# A minibinder against a coenzyme Q-binding START domain protein

The target was a coenzyme Q-binding protein of the COQ10 START domain family, from Actinomycetota. Its site was a largely helical surface flanked by loops, with exposed leucines, isoleucines and valines bordered by serines and arginines.

Target sequence: MIYFLAEFVTSKGCGMADASKAGLTDSIIIDASVNAIMETLLDFESYPDWMSGVVEVEVIKRDKKKRGTQVRYVVDAILTKVNYTLDYTYKEKENKIETAYVEGDLDDCSSWYKLEALDDDRTEVTYHYEVAYSIPRALLNPLTKRLLKSVDKRVMNSSLNDLKKRCVLES

Starting minibinder, 70 residues: MKKYSEEEKEFAQKFFFQIAYNFLKDPLDDNEEDLKALKIQIKSMREFFDSEEDYKKYLKELLEKVKESQ

The two are predicted to dock like this:
Amino acid sequence: MIYFLAEFVTSKGCGMADASKAGLTDSIIIDASVNAIMETLLDFESYPDWMSGVVEVEVIKRDKKKRGTQVRYVVDAILTKVNYTLDYTYKEKENKIETAYVEGDLDDCSSWYKLEALDDDRTEVTYHYEVAYSIPRALLNPLTKRLLKSVDKRVMNSSLNDLKKRCVLES
Amino acid sequence: MKKYSEEEKEFAQKFFFQIAYNFLKDPLDDNEEDLKALKIQIKSMREFFDSEEDYKKYLKELLEKVKESQ
Repeated sequence: MIYFLAEFVTSKGCGMADASKAGLTDSIIIDASVNAIMETLLDFESYPDWMSGVVEVEVIKRDKKKRGTQVRYVVDAILTKVNYTLDYTYKEKENKIETAYVEGDLDDCSSWYKLEALDDDRTEVTYHYEVAYSIPRALLNPLTKRLLKSVDKRVMNSSLNDLKKRCVLES
Repeated sequence: MKKYSEEEKEFAQKFFFQIAYNFLKDPLDDNEEDLKALKIQIKSMREFFDSEEDYKKYLKELLEKVKESQ
């Protein structure tokens, strides 16, 4: 979920900053086939049409099957725009997409999607992320961490529902 | 003497704006502790602004953005 990562923007160039980590796993059931959902996820250039907060997408590299393997994003973080580039690995036998951090406004990240067919017309989509970021020490307090954790859960749920809406409307 | 550099103030303002926006625009399950934390952190944001006027403008802009998202 691309917009979601913008909450972990790093404070590069700020004085006294501390490294932090975050991660979450969540799932949703979508009334679509594995293939339909995979096609939606592979259509990176349509993300600005349905994935909240995504302003621009550039597929930098493609594999022999024309799937994006390096993708650059511009995300609207409200008062600023955030950039990051991700590498994509496709584990076809597992219906899994893995991402790794290349460069941008984060310290590091990794994620994966896993698609499990419940039947021909229903799929369980699981998303997992791990992210490293740095923010000024003045902002690293229990209240900020509590709010960030609460927001992470809300944004993850909203992003999974955006995917569900896109897949169902197209099917 | 200023407590924070201009870079630190700018980052803090952008960072908290996004967090507060995402919290307020979709209040799925607001418990008292999360709301209390938000209120305290909103008040603490004053120290990242040079004037009361700039701080109030920031809060107004936040509420306007939340309203636009509804």

All structures and binding changes described here were predicted by computer, and none was observed in an experiment. Each variant made one edit to the binder and was compared with the parent, the best design up to that point.

## The first helix

We began with phenylalanine 11 to leucine. The ring had lain against the target's Val9, Thr10, Ser11, Cys14, Ile135, Pro136 and Leu139. The edit was predicted to improve binding, and this variant became the parent. Leucine touched the target's Met16 and Pro136, while the binder's Phe15 gained contact with Phe8 and Pro136, and its Gln18 formed a hydrogen bond to the backbone of Ala77. A smaller hydrophobic side chain may have let the neighbouring residues settle better.

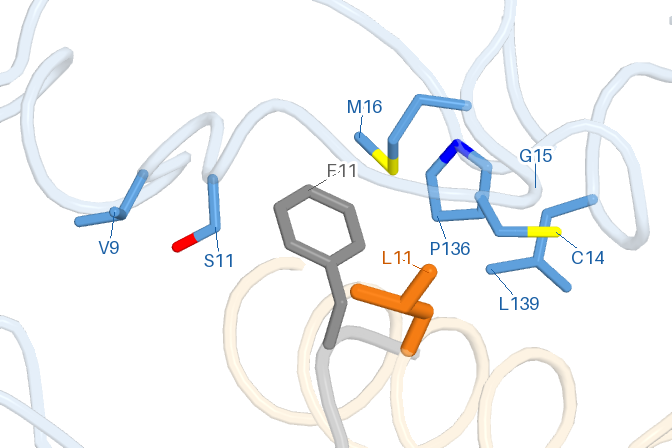
Phenylalanine 11 to leucine near the target's Cys14, Met16 and Pro136, with the old side chain in gray, the new one in orange and target residues in blue. Each close-up shows one of several predicted models, with close polar atoms joined by dashes; some don't hold up in repeat predictions, and the text doesn't count them.

Next came glutamine 18 to valine. The glutamine had hydrogen-bonded to the backbone of the target's Glu7 and Ala77. Predicted binding was essentially unchanged, so the parent stayed. Valine rested against the target's Leu5 and Leu79, and this hydrophobic contact may have offset the lost hydrogen bonds.

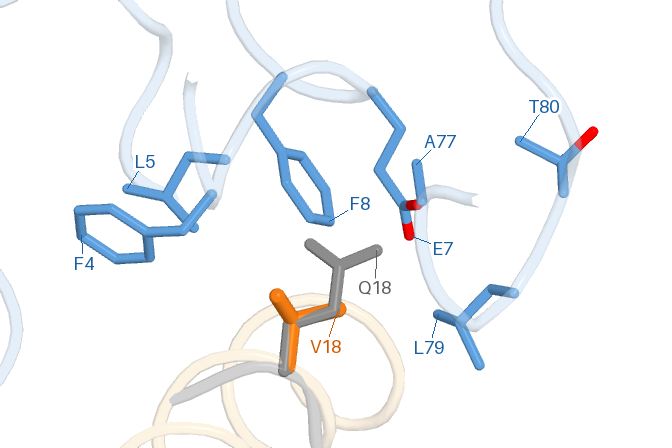
Glutamine 18 to valine, with the target's Leu5, Glu7, Ala77 and Leu79.

## Facing the target's arginine-bearing helix

In the binder's second helix, we changed aspartate 34 to proline. The aspartate had formed a salt bridge with the target's Arg146 and a hydrogen bond with Ser150. This was predicted to impair binding severely. Proline merely touched Ser150, and the binder's Asp26 also lost its bond to Arg154. Losing the charged pair was a likely cause, and proline may additionally have strained the helix.

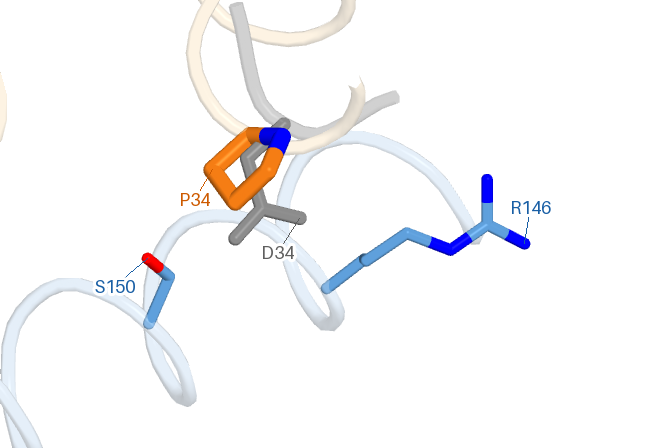
Aspartate 34 to proline, with the target's Arg146 and Ser150.

The edit of aspartate 26 to methionine fell in the loop after the binder's first helix, where the parent had a backbone hydrogen bond to the target's Arg154. It made little difference to predicted binding. Methionine lay along the target's Arg154, Val155 and Ser158, but the hydrogen bond was gone, so gain and loss may have cancelled.

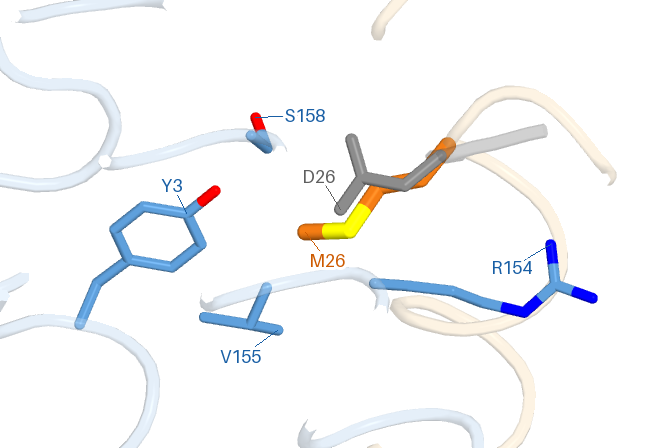
Aspartate 26 to methionine, with the target's Arg154, Val155 and Ser158.

Just before that loop, we tried phenylalanine 23 to glutamine. The ring had covered the target's Leu147, Ser150, Val151 and Arg154. The variant was predicted to impair binding greatly. Glutamine kept only a hydrogen bond to Ser150, probably a poor exchange for a broad nonpolar face shielding leucine and valine from water.

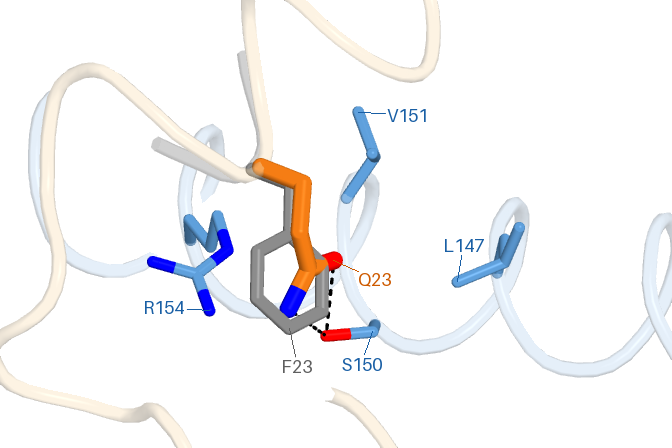
Phenylalanine 23 to glutamine, with the target's Leu147, Ser150, Val151 and Arg154.

## Around the rim

On the binder's third helix, we changed glutamate 61 to isoleucine. The glutamate had only grazed the target's Leu79. Predicted binding held steady, and isoleucine found no lasting contact with the target.

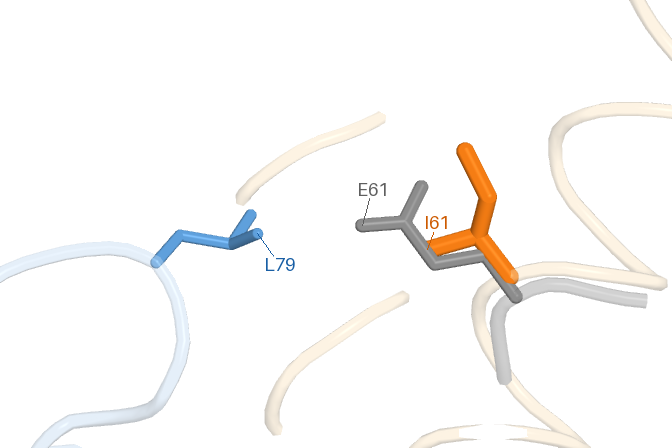
Glutamate 61 to isoleucine, with the target's Leu79.

Glutamate 61 to aspartate shortened that same side chain near the target's Leu79 while keeping its charge. Here too, binding was predicted to stay about level. Aspartate made no stable contact either, suggesting that this position lay too far out to matter much.

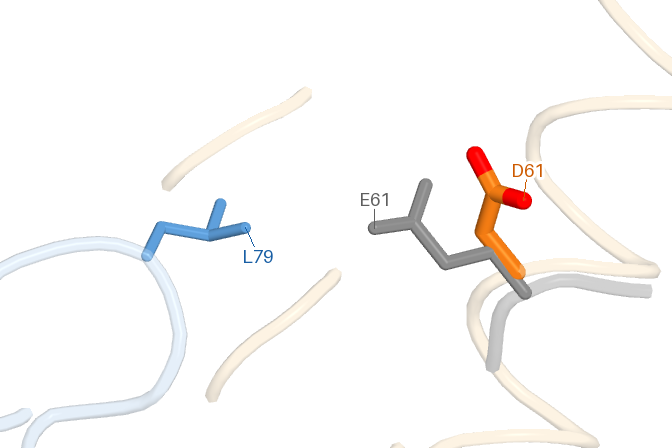
Glutamate 61 to aspartate, with the target's Leu79.

Early in the binder's first helix, glutamate 7 to tyrosine replaced a residue with no consistent target contact. The prediction showed no real change in binding. The ring reached the target's Cys14, apparently too peripheral a contact to help.

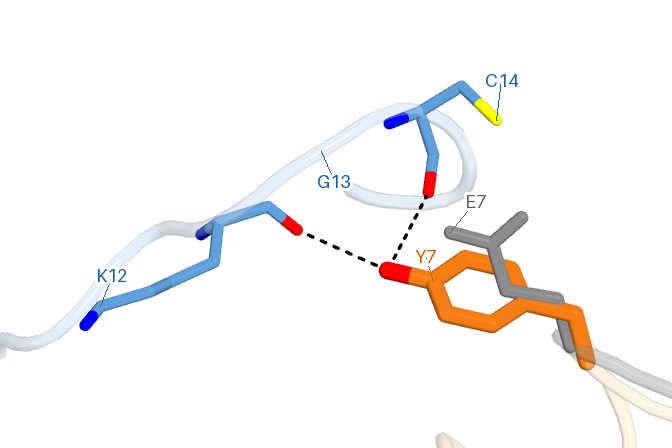
Glutamate 7 to tyrosine, with the target's Lys12, Gly13 and Cys14.

In the loop before the binder's second helix, we tried asparagine 31 to tryptophan. The asparagine had just brushed the target's Arg146. This edit was predicted to impair binding. Tryptophan found no steady partner, while the binder's Phe23 lost contact with the target's Val151 and its Asn22 lost a hydrogen bond to the target's Glu7. The bulky ring may have disturbed the loop and shifted the adjoining helix.

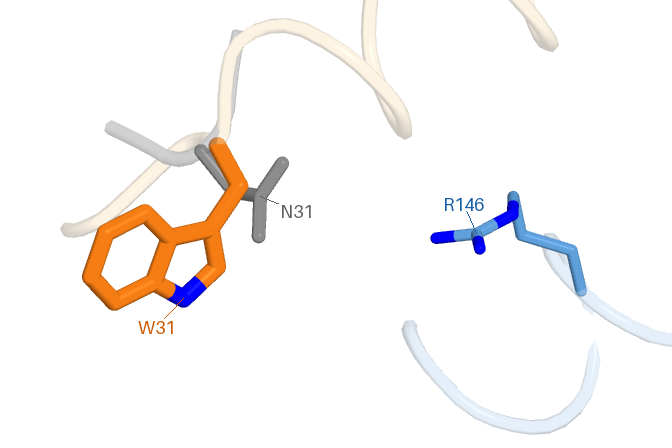
Asparagine 31 to tryptophan, with the target's Arg146.

Back on the first helix, glutamate 8 to lysine reversed the charge of a residue that had no steady target contact in the parent. It was predicted to impair binding sharply. Lysine touched the target's Met16, and the binder's Lys14 slipped away from Leu79, but such small shifts did not explain the result. One possibility was helix stability, since negative charge generally suits the start of a helix better than positive charge.

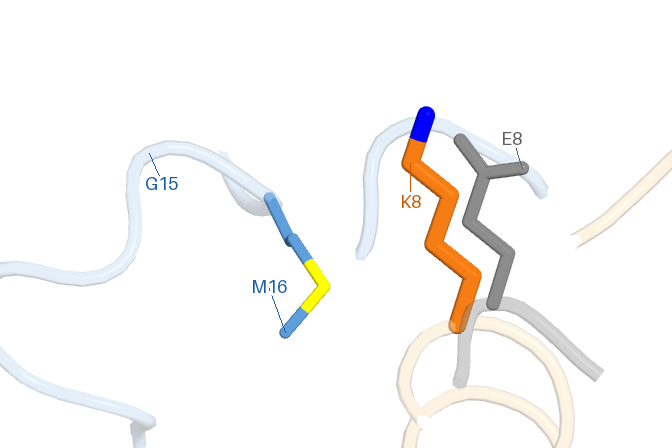
Glutamate 8 to lysine, with the target's Gly15 and Met16.

## Beside the target's Arg146 and Arg154

With aspartate 34 to methionine, we returned to the binder residue that paired with the target's Arg146 and Ser150. Again the edit was predicted to impair binding severely. Methionine lay against the target's Arg146 and Leu147 but made neither the salt bridge nor the hydrogen bond. Because methionine sits comfortably in helices, the missing carboxylate was the simplest explanation for both this result and the proline one.

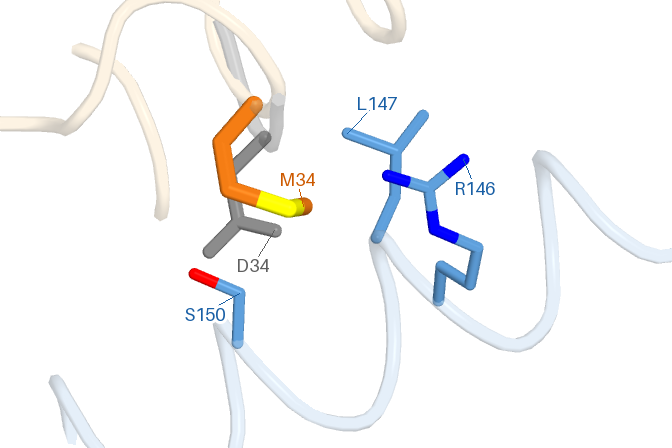
Aspartate 34 to methionine, with the target's Arg146, Leu147 and Ser150.

Aspartate 26 to tyrosine revisited the loop residue with the backbone hydrogen bond to the target's Arg154. This variant was predicted to improve binding and became the parent, carrying both Leu11 and Tyr26. Like methionine, tyrosine lay along the target's Arg154, Val155 and Ser158, but it also preserved the backbone bond and added a hydrogen bond to the target's Ser52. Combining packing with these polar contacts probably made the difference.

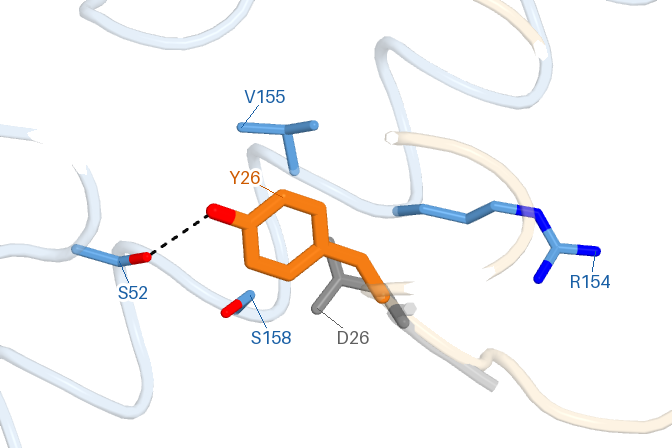
Aspartate 26 to tyrosine, with the target's Ser52, Arg154, Val155 and Ser158.

## Along the target's Ala77 to Leu79 loop

We repeated glutamine 18 to valine on the new parent, where the glutamine hydrogen-bonded to the backbone of the target's Ala6, Glu7 and Ala77 and touched Ile78. Once more, predicted binding hardly moved. Valine met the target's Leu5, Phe8 and Leu79, again suggesting an even trade of polar for hydrophobic contact.

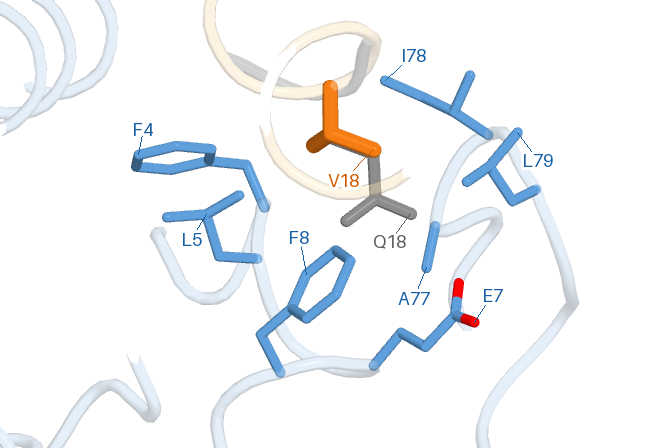
Glutamine 18 to valine, with the target's Leu5, Glu7, Phe8, Ala77 and Leu79.

One helical turn earlier, lysine 14 to glycine removed a side chain that had leaned on the target's Thr10 and Leu79. The effect on predicted binding was negligible. Glycine scarcely reached Leu79, so the lysine's contacts had probably contributed little.

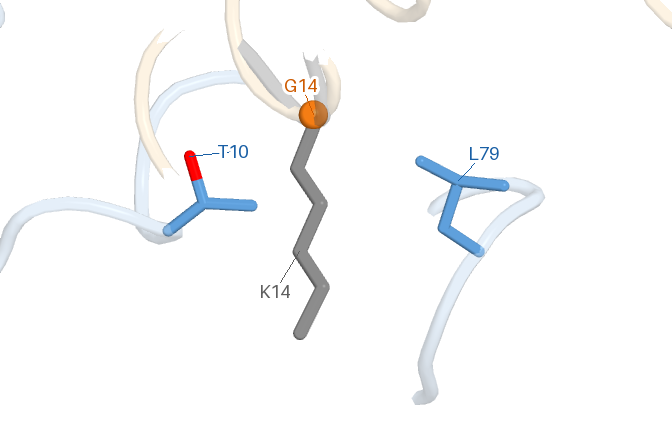
Lysine 14 to glycine, with the target's Thr10 and Leu79.

Further along that helix, tyrosine 21 to phenylalanine took the hydroxyl off a ring resting on the target's Ile78. Binding was predicted to remain much the same. Phenylalanine kept the contact, implying that the hydroxyl was dispensable.

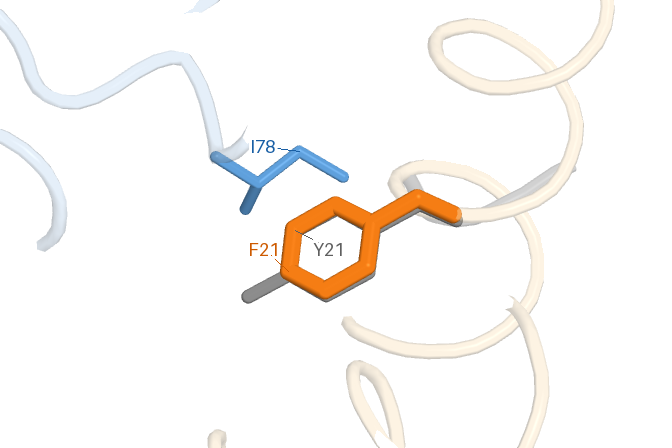
Tyrosine 21 to phenylalanine, with the target's Ile78.

## The second helix

Glutamine 41 to glutamate put a charge on a binder residue that lay against the target's Leu147. This left predicted binding about where it was, and the parent stayed. Glutamate kept Leu147, touched Leu143 and hydrogen-bonded to the target's Asn141 and Thr144. The cost of drawing a charged group out of water may have absorbed those gains.

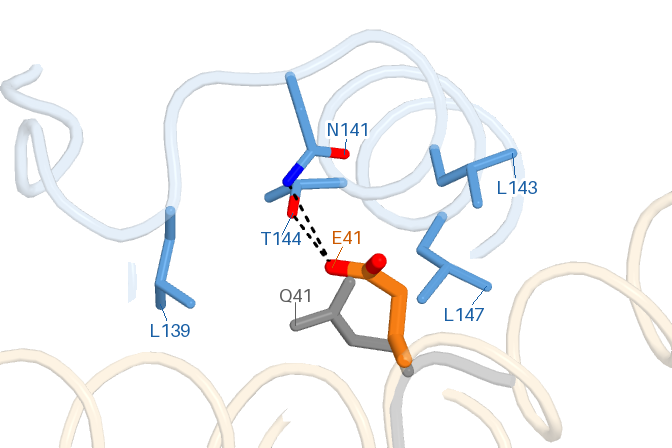
Glutamine 41 to glutamate, with the target's Asn141, Leu143, Thr144 and Leu147.

## The whole interface

The best design carried phenylalanine 11 to leucine and aspartate 26 to tyrosine. Together they were predicted to improve binding greatly over the start, and the interface was modelled with confidence.

Final sequence: MKKYSEEEKELAQKFFFQIAYNFLKYPLDDNEEDLKALKIQIKSMREFFDSEEDYKKYLKELLEKVKESQ

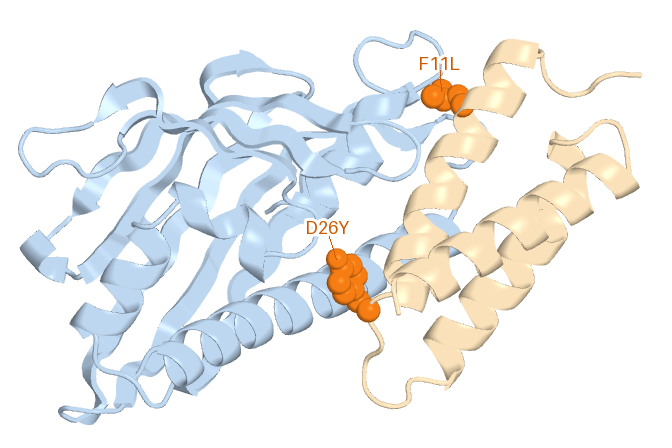
The final complex, with the target in pale blue, the binder in pale orange and the side chains that differ from the start as orange spheres.

What did this target want? The predictions favored a hydrophobic face with well-placed polar anchors. On the binder, that meant a large nonpolar ring at position 23 over the target's Leu147 and Val151, and aspartate at 34 facing Arg146 and Ser150. They preferred leucine to phenylalanine at 11, beside the target's Pro136, and tyrosine at 26, where it could both lie along Arg154 and reach Ser52. The binder's Phe15, Phe17, Ile19, Leu38 and Phe48 extended the hydrophobic face, although no edit tested them.

Binder positions 7, 14, 18, 21, 41 and 61 tolerated the replacements tried, and new contacts there brought no clear predicted gain. The predictions argued against giving up the carboxylate at 34, exchanging the ring at 23 for a polar side chain, placing tryptophan at 31, or reversing the charge at 8.